Designing a minibinder against aminodeoxychorismate lyase

A proline lies exposed near the start of a helix in aminodeoxychorismate lyase from Pseudomonadota, with leucines beside it and arginines nearby. This nonpolar patch in charged surroundings is part of the site addressed by a 78-residue helical minibinder. Every structure and binding outcome described here is computed, and none is measured.

Target sequence: MPGSSQPPPGAGLAHPVWVNGRAAGEVSALERGLHFGDGLFETIACVGGRARFLPLHLRRLAAGCARLGLAAPDEAILRAEVRQLAAQAARAIIKVLLTRGAAASRGYALSGAEAPTRICLRYAWPPEDPEPAREGVRVRIAALRLGENPALAGLKHCNRLEQVLARREWTDSGIAEALMFSSSGALICGTMSNVFLVRDGKLYTPRVDRCGVAGIMRQVVLAAAADLGLAAEERVLDRGDLEAAGELFLTNALIGIRPVRELEGRALSPGALTRRLQERVAPLLEARVPLPEEAGGA

Starting binder: MLSEEEKREKAIELFPSAKAVLDLLYEIRKRGEPPTKEEREKLSKIIKKFKENGFEFDGEEEALDEIYLYLLFSKRNS

The two are predicted to dock like this:
């Protein structure tokens, strides 16, 4: 296992965790997030104190709140908290977790008096090896099948046990991800990524309307494809579609676009469409070159 | 205060054809060097237009990053 890259105590940070806007390291044992996974989360990459895709993360969180009937936090407050935590490190992952709060009584029922818990916390995010983005990664297929529930599909909710179990299926450090199929046999995603395939010059990604997460980078890739005039389609894909693909790549907000160079022993190569998309989105992922301005300002 | 969804919708109104701006931002970032004087003038006008329409940014770098996203997702089918 790679070691933690958390800053040592005394690196200018006493509490890299904020709960409801205050530095804190604990929540109620009665937390509905703990008991029921009654919440949503966002994982936000930050470089040079600036959060990648912050508008998209905030929009997804708000949409998730609407679907769950959960009071959305003030977006300006959330921006300020993310910005404040991110400014403390050159590279960071900011996790935002929003739960329904502590339960007033036993059971699933809501009293209507629940006070949501908002957690913002910072993880260290060391510079990554460029080889996975350049050369691609090795990938397997998970034996565990995702349950289908349209009421929850697309949400980045706190019920992640399926992904934990799928991740337990391998220990080989040379395997970067496992692709997951649904109970109906549809290709859906990786354990912590979305997946795209290229066939006959056309880009495809699985629909996430029955299960899976509507990924931030997934949205960015689809928008970038449209901007480039590339034919792209969200659809129900199966194992045959996966086996017929000439290019495969994984996406999430941290990795960007990561080609697959091997799937269950079958060799693949980063392809031309993958490279075009990587190049098109790179300005959103790379560390910024400062804009020229006069010293001392004016 | 505009929500992020409202900002996305507003960007469509501001730049119905966003391609030139997206290409400008892409070229600057791909090059990895500071914008030229001419590029900076174009960028300043774009940022000003967004600010005049209710967008708030914490500095020019944040403005450029977020404007890129708003325009990327505001693109209309041609």
């Amino acid at each position: 296992m790679p070691g933690s890259s958390q800053p040592p105590p005394g690196a200018g940070l006493a509490h890299p965790v904020w709960v409801n806007g205050r530095a804190a390291g604990e929540v109620s044992a009665l937390e509905r997030g703990l008991h029921f996974g009654d919440g949503l989360f966002e994982t936000i990459a930050c470089v040079g104190g600036r959060a990648r895709f912050l508008p998209l993360h905030l929009r997804r969180l708000a949409a998730g709140c609407a679907r769950l009937g959960l009071a959305a936090p003030d977006e300006a407050i959330l921006r300020a908290e993310v910005r404040q935590l991110a400014a403390q490190a050159a590279r960071a992952i900011i996790k935002v977790l929003l739960t329904r709060g502590a339960a007033a009584s036993r059971g699933y029922a809501l009293s209507g008096a629940e006070a949501p818990t908002r957690i913002c916390l910072r993880y260290a995010w060391p510079p990554e090896d460029p080889e996975p983005a350049r050369e691609g990664v090795r990938v397997r297929i998970a034996a565990l099948r995702l349950g289908e529930n349209p009421a929850l599909a697309g949400l980045k909710h706190c019920n992640r046990l399926e992904q934990v179990l799928a991740r337990r299926e391998w220990t080989d450090s040379g395997i970067a991800e496992a692709l997951m199929f649904s109970s109906s046999g549809a290709l859906i995603c990786g354990t912590m990524s979305n997946v795209f395939l290229v066939r006959d010059g056309k880009l495809y990604t699985p629909r996430v309307d029955r299960c899976g997460v509507a990924g931030i980078m997934r949205q960015v890739v689809l928008a970038a494809a449209a901007d480039l005039g590339l034919a792209a389609e969200e659809r129900v894909l199966d194992r045959g579609d996966l086996e017929a693909a000439g290019e495969l790549f994984l996406t999430n907000a941290l990795i960007g676009i990561r080609p697959v160079r091997e799937l269950e022993g079958r060799a693949l190569s980063p392809g031309a469409l993958t490279r075009r998309l990587q190049e098109r989105v790179a300005p959103l992922l790379e560390a910024r070159v400062p804009l020229p301005e006069e010293a001392g300002g004016a | 205060m505009l929500s992020e969804e409202e900002k996305r919708e507003k960007a469509i109104e501001l730049f119905p054809s966003a391609k030139a701006v997206l290409d400008l931002l892409y070229e600057i970032r791909k090059r990895g060097e500071p914008p030229t004087k001419e590029e900076r003038e174009k960028l300043s006008k774009i940022i000003k237009k967004f600010k005049e329409n209710g967008f708030e940014f914490d500095g020019e770098e944040e403005a450029l990053d977020e404007i890129y996203l708003y325009l990327l997702f505001s693109k209309r089918n041609s």

The proline is the target's Pro55. In the starting model, binder helix 4 runs across it, reaching from the target's Leu291 at one end to Asp227 at the other. Binder helix 1 faces the target's Arg59 and Arg79, while helix 2 rests against Arg280 and Pro283. Each variant is made from the running best, initially this design, and compared with it.

The binder is changed by F73W, and the predicted result is impaired binding. Phe73, in helix 4, lies among the target's Leu56, Gln219, Val220 and Ala223. Tryptophan keeps these neighbours except Val220, and in helix 1 the binder's Glu4 loses its contacts with the target's Pro55 and Leu58. The larger ring may fit poorly enough to shift the binder. The substitution is set aside.

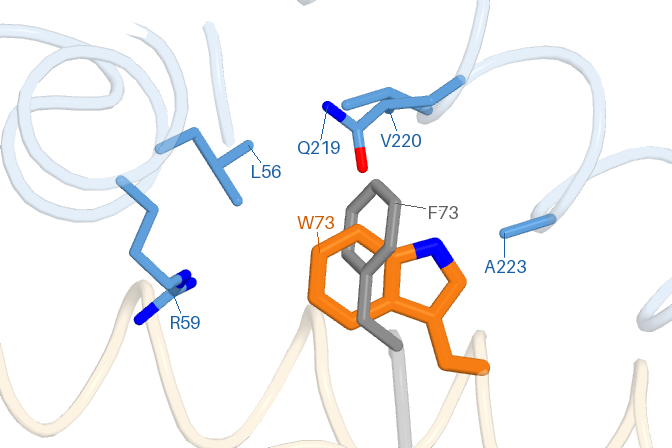
F73W beside target Leu56, Gln219, Val220 and Ala223, with the old side chain in gray, the new one in orange and target residues in blue. Here and below, any dashes link polar atoms that lie close in one sampled model; the description keeps to bonds found in a majority of the models.

The next variant carries L72V, and its computed effect is unfavorable for binding. Leu72, also in helix 4, touches the target's Ala223 and Asp227, whereas valine reaches only Ala223. The binder's Glu4 again slips from the target's Pro55 and Leu58. Valine is shorter and less suited to a helix, and either property could account for the loss. Leucine stays.

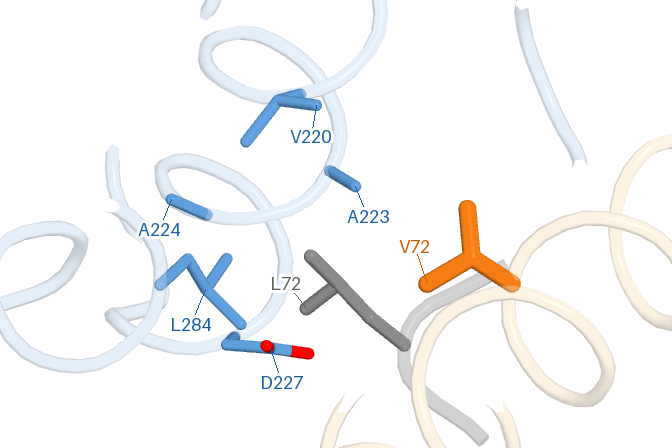
L72V with target Val220, Ala223, Asp227 and Leu284.

Predicted affinity after Y26D stands far below that of the running best. Tyr26, in helix 2, lays its ring against the target's Arg280 and Pro283. With aspartate, the binder cannot be placed reliably on the target, so there are no new contacts to interpret. A short, charged side chain probably cannot replace the broad surface of the ring. Tyrosine is retained.

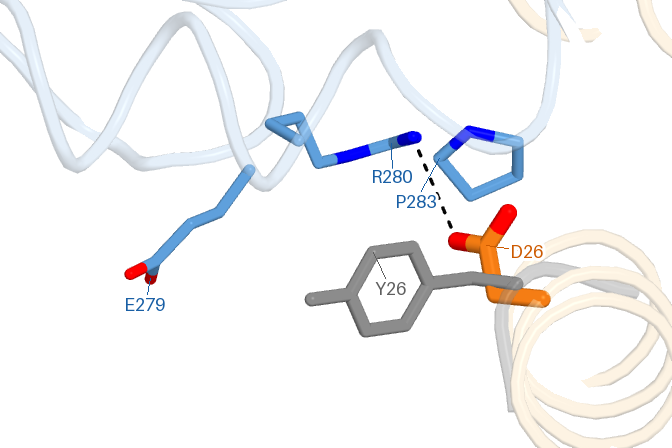
Y26D with target Glu279, Arg280 and Pro283.

When the binder is changed by E62W, no net effect on binding is predicted. Glu62, in helix 4, forms a salt bridge with the target's Arg83. Tryptophan gives this up and leans on the target's Arg50 instead, while the binder's Glu5 loses its bridge to the target's Arg59. Aromatic rings often sit well against arginine, so the new packing may offset the lost charge pairing. The running best is unchanged.

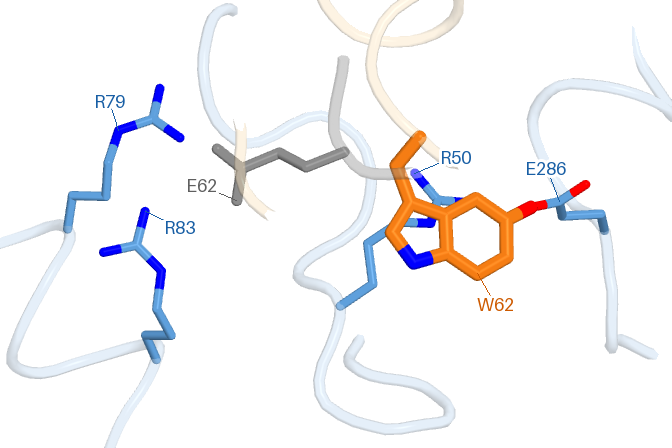
E62W with target Arg50, Arg79 and Arg83.

For the Y26L variant, the modelled effect on binding is unfavorable. Leucine still touches the target's Arg280 and Pro283, as tyrosine does, although elsewhere the binder's Glu5 and Pro34 part from the target's Arg59 and Pro292, respectively. Having the same neighbours need not mean fitting them equally well, and a flat ring may cover arginine and proline better than a branched chain can. Tyr26 remains.

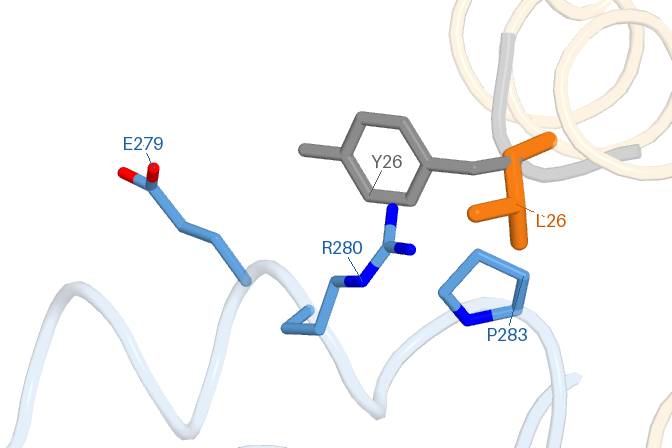
Y26L with target Glu279, Arg280 and Pro283.

After E4D, expected affinity falls below that of the running best. Glu4 of helix 1 lies along the target's Pro55, Leu58 and Arg59, makes a backbone hydrogen bond with Glu75 and pairs with Arg79. Aspartate engages only Arg59, forming a salt bridge there as the binder's Glu5 loses its own. Since the charge is conserved, the missing methylene group and the reach it provides are the likely explanation. Glutamate is kept.

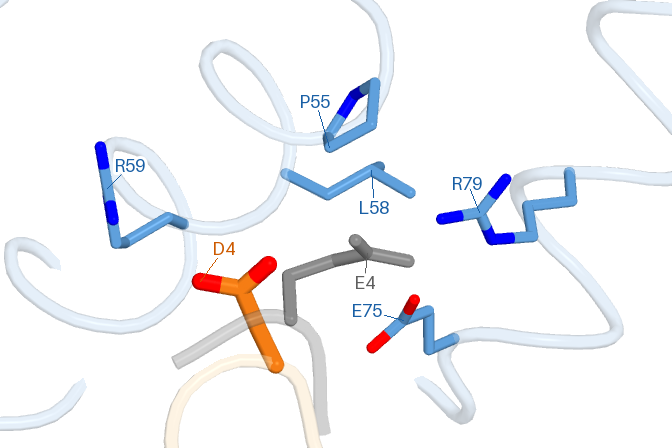
E4D with target Pro55, Leu58, Arg59, Glu75 and Arg79.

The binder next receives K7E, and what follows in the prediction is weaker binding. Lys7, in helix 1, sits near the like charge of the target's Arg79. Glutamate removes that repulsion and forms a salt bridge with the target's Arg59, but the binder's Glu4 loses its hold on the target's Pro55, Leu58 and Glu75. The new pair may draw helix 1 out of a better position. The substitution is dropped.

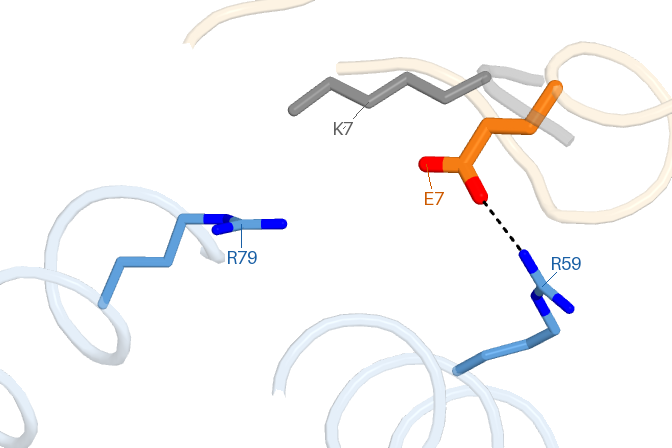
K7E with target Arg59 and Arg79.

The E61Y substitution has an unfavorable effect on computed binding. Glu61, in helix 4, rests against the target's Arg50 and hydrogen bonds to the backbone of Leu291. Tyrosine does neither and instead touches the target's Pro290, while some helix 1 contacts also lapse. A polar link to the backbone of this target loop appears to be worth more than a ring laid against it. Glu61 stays.

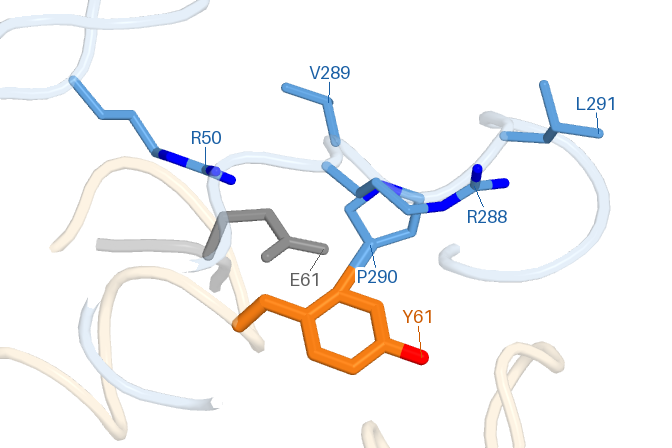
E61Y with target Arg50 and the loop from Arg288 to Leu291.

Predicted affinity after F73I stands above that of the running best. Isoleucine keeps phenylalanine's contacts with the target's Leu56 and Gln219 but no longer reaches Val220 or Ala223. The binder's Glu4 holds its position and adds packing against the target's Glu75. The local contacts alone do not explain the gain, though the tryptophan result suggests that a compact side chain lets the binder settle better than a bulky ring does. This variant becomes the running best.

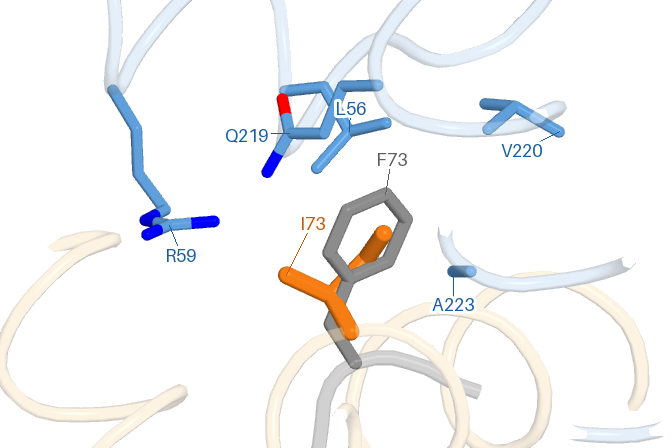
F73I with target Leu56, Gln219, Val220 and Ala223.

The binder is then changed by E60P, and a large impairment of binding is predicted. Glu60, early in helix 4, touches the target's Leu291. Proline preserves that contact and adds Glu293, and new salt bridges appear further along the helix, so the contacts offer no explanation. Proline restricts the backbone and lacks an amide hydrogen, which may disturb this end of the helix. It is not carried forward.

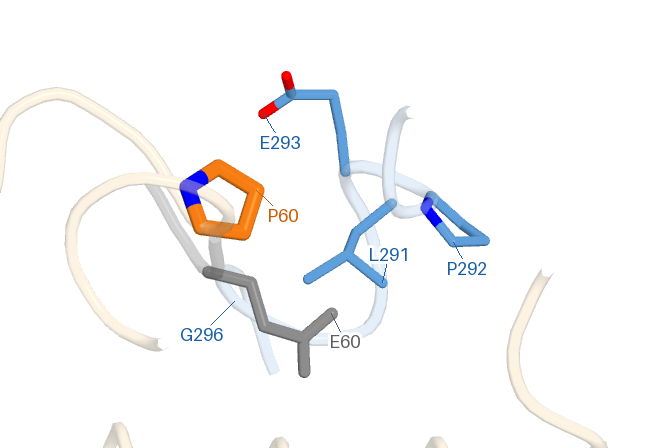
E60P with target Leu291, Pro292 and Glu293.

The next variant carries R8F, and its computed effect is strongly favorable for binding. Arg8, in helix 1, lies against the target's Arg59, placing like charges together. Phenylalanine still touches Arg59 and also covers the target's Pro55 and Leu56. Elsewhere, the binder's Glu62 and Asp65 gain salt bridges to the target's Arg79 and Arg50, respectively. Relief of repulsion and burial of the nonpolar patch probably both contribute. Phe8 joins Ile73 in the running best.

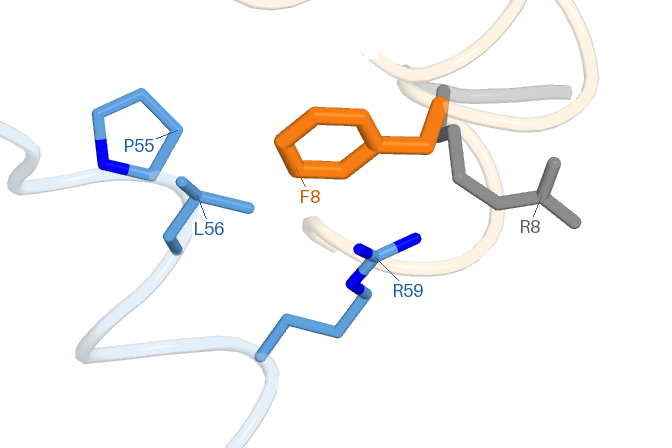
R8F with target Pro55, Leu56 and Arg59.

After R40Q, modelled affinity is about level with that of the running best. Arg40, in helix 3, only grazes the target's Leu291, Pro292 and Ala295, and glutamine makes no lasting contact with the target. The position seems too peripheral for this change of length and charge to matter. Arginine is left in place.

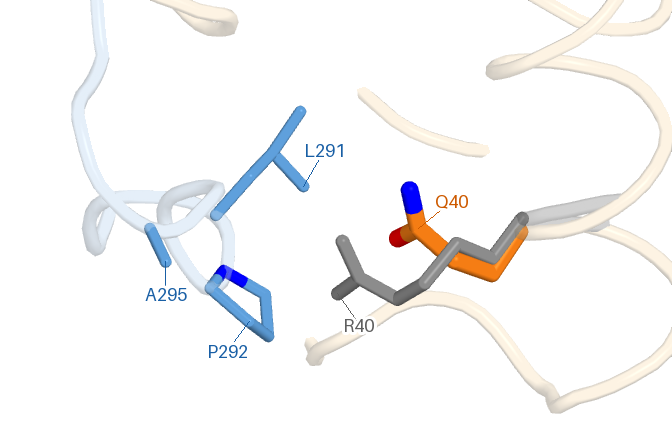
R40Q with target Leu291, Pro292 and Ala295.

Changing the binder by Y26F brings no net change in predicted binding. In the running best, Tyr26 hydrogen bonds to the backbone of the target's Glu279 as well as covering Arg280 and Pro283. Phenylalanine loses the bond and keeps the packing. Read alongside the aspartate and leucine variants, this suggests that the ring is the useful part and the hydroxyl is dispensable. The running best keeps tyrosine.

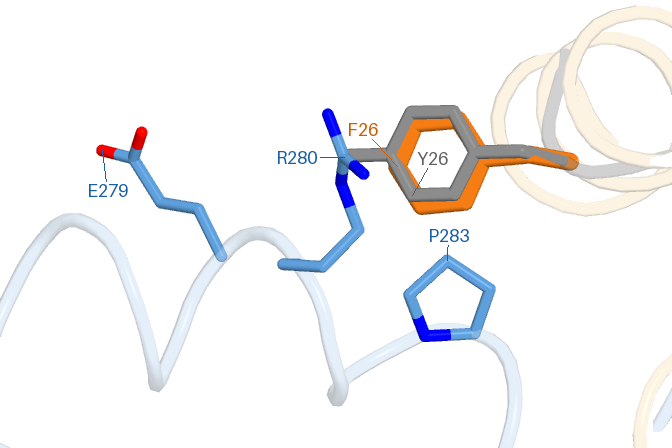
Y26F with target Glu279, Arg280 and Pro283.

For E61Q, the expected effect on binding is neutral. Glutamine stays against the target's Arg50, trades Pro290 for Arg288 and Val289, and hydrogen bonds to the backbone of Val289 in place of Leu291. The binder's Asp65 loses its bridge to Arg50, while its Asp58 gains a backbone hydrogen bond there. Unlike tyrosine, glutamine preserves a polar link to the loop, which appears to matter more than the charge. Glu61 is retained.

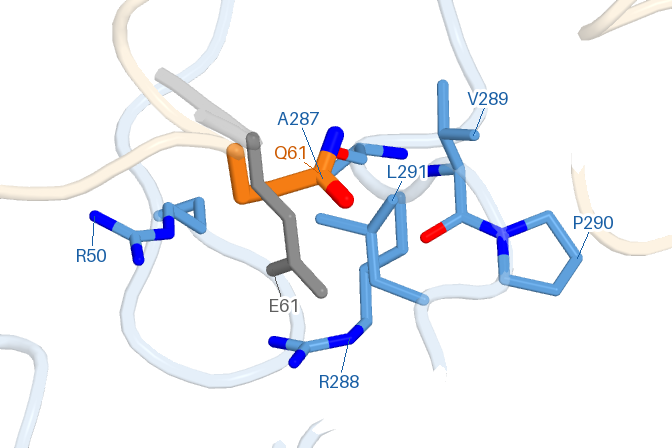
E61Q with target Arg50, Arg288, Val289, Pro290 and Leu291.

Computed affinity after K75R stands roughly level with that of the running best. Lys75, near the end of binder helix 4, forms a salt bridge with the target's Asp227, and arginine does the same. Either positive group seems able to serve this acid, and lysine stays.

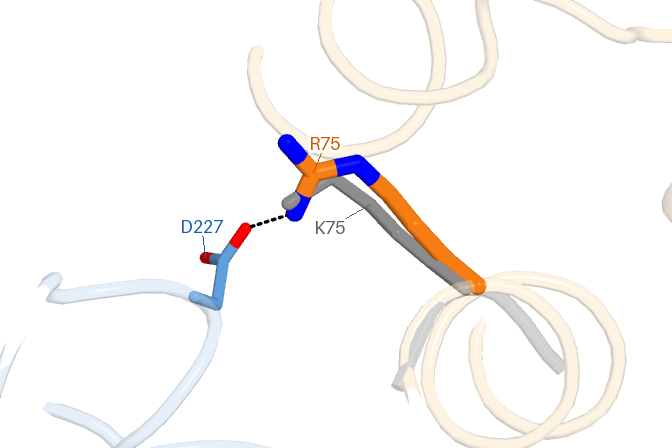
K75R with target Asp227.

The Y68L variant is predicted to be neutral for binding. Tyr68, in helix 4, rests on the target's Leu284, as does the leucine that replaces it. Meanwhile, the hydrogen bond from the binder's Tyr26 moves along the target backbone from Glu279 to Arg280. Position 68 faces an aliphatic partner, and nonpolar contact without a ring apparently suffices. The substitution is not adopted.

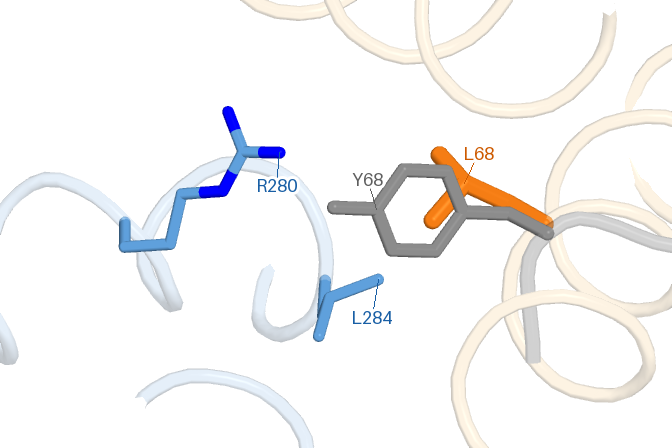
Y68L with target Arg280 and Leu284.

The best design overall is R8F+F73I. Its interface is modelled with confidence, and its predicted binding is far better than that of the starting design.

Final binder: MLSEEEKFEKAIELFPSAKAVLDLLYEIRKRGEPPTKEEREKLSKIIKKFKENGFEFDGEEEALDEIYLYLLISKRNS

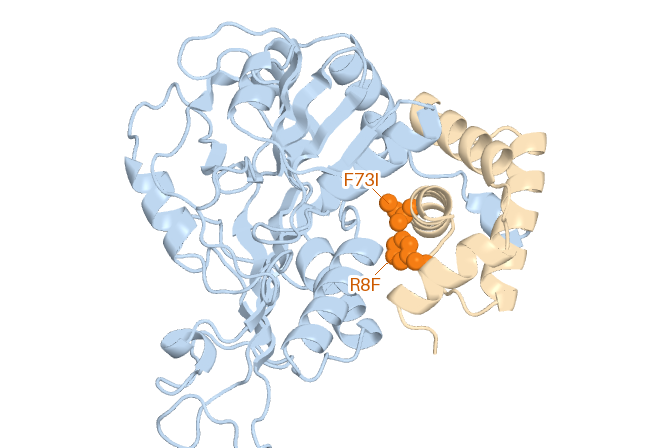
The whole final complex, with the target in pale blue, the binder in pale orange and the substituted side chains, Phe8 and Ile73, as orange spheres.

Against this target, the predictions favor a binder that covers the nonpolar patches with side chains of suitable shape. Binder position 8 does well with phenylalanine over the target's Pro55 and Leu56, and position 73 with a compact hydrophobic residue beside Leu56 and Gln219. Position 72 benefits from leucine's reach toward Ala223 and Asp227, and position 26 from an aromatic ring against Arg280 and Pro283. Among the polar positions, 4 favors the full length of glutamate, and 61 a side chain that can hydrogen bond to the target's loop backbone. In the final model, the binder's acids at 62, 65 and 66 pair with target arginines, and a base at 75 pairs with Asp227. Positions 40, 62, 68 and 75 tolerate the replacements tried.

The predictions disfavor arginine at 8 against the target's Arg59, a bulky ring at 73, shorter side chains at 4 and 72, and loss of the ring at 26. They also argue against tyrosine at 61, proline at 60 and glutamate at 7, even though each makes a new contact with the target.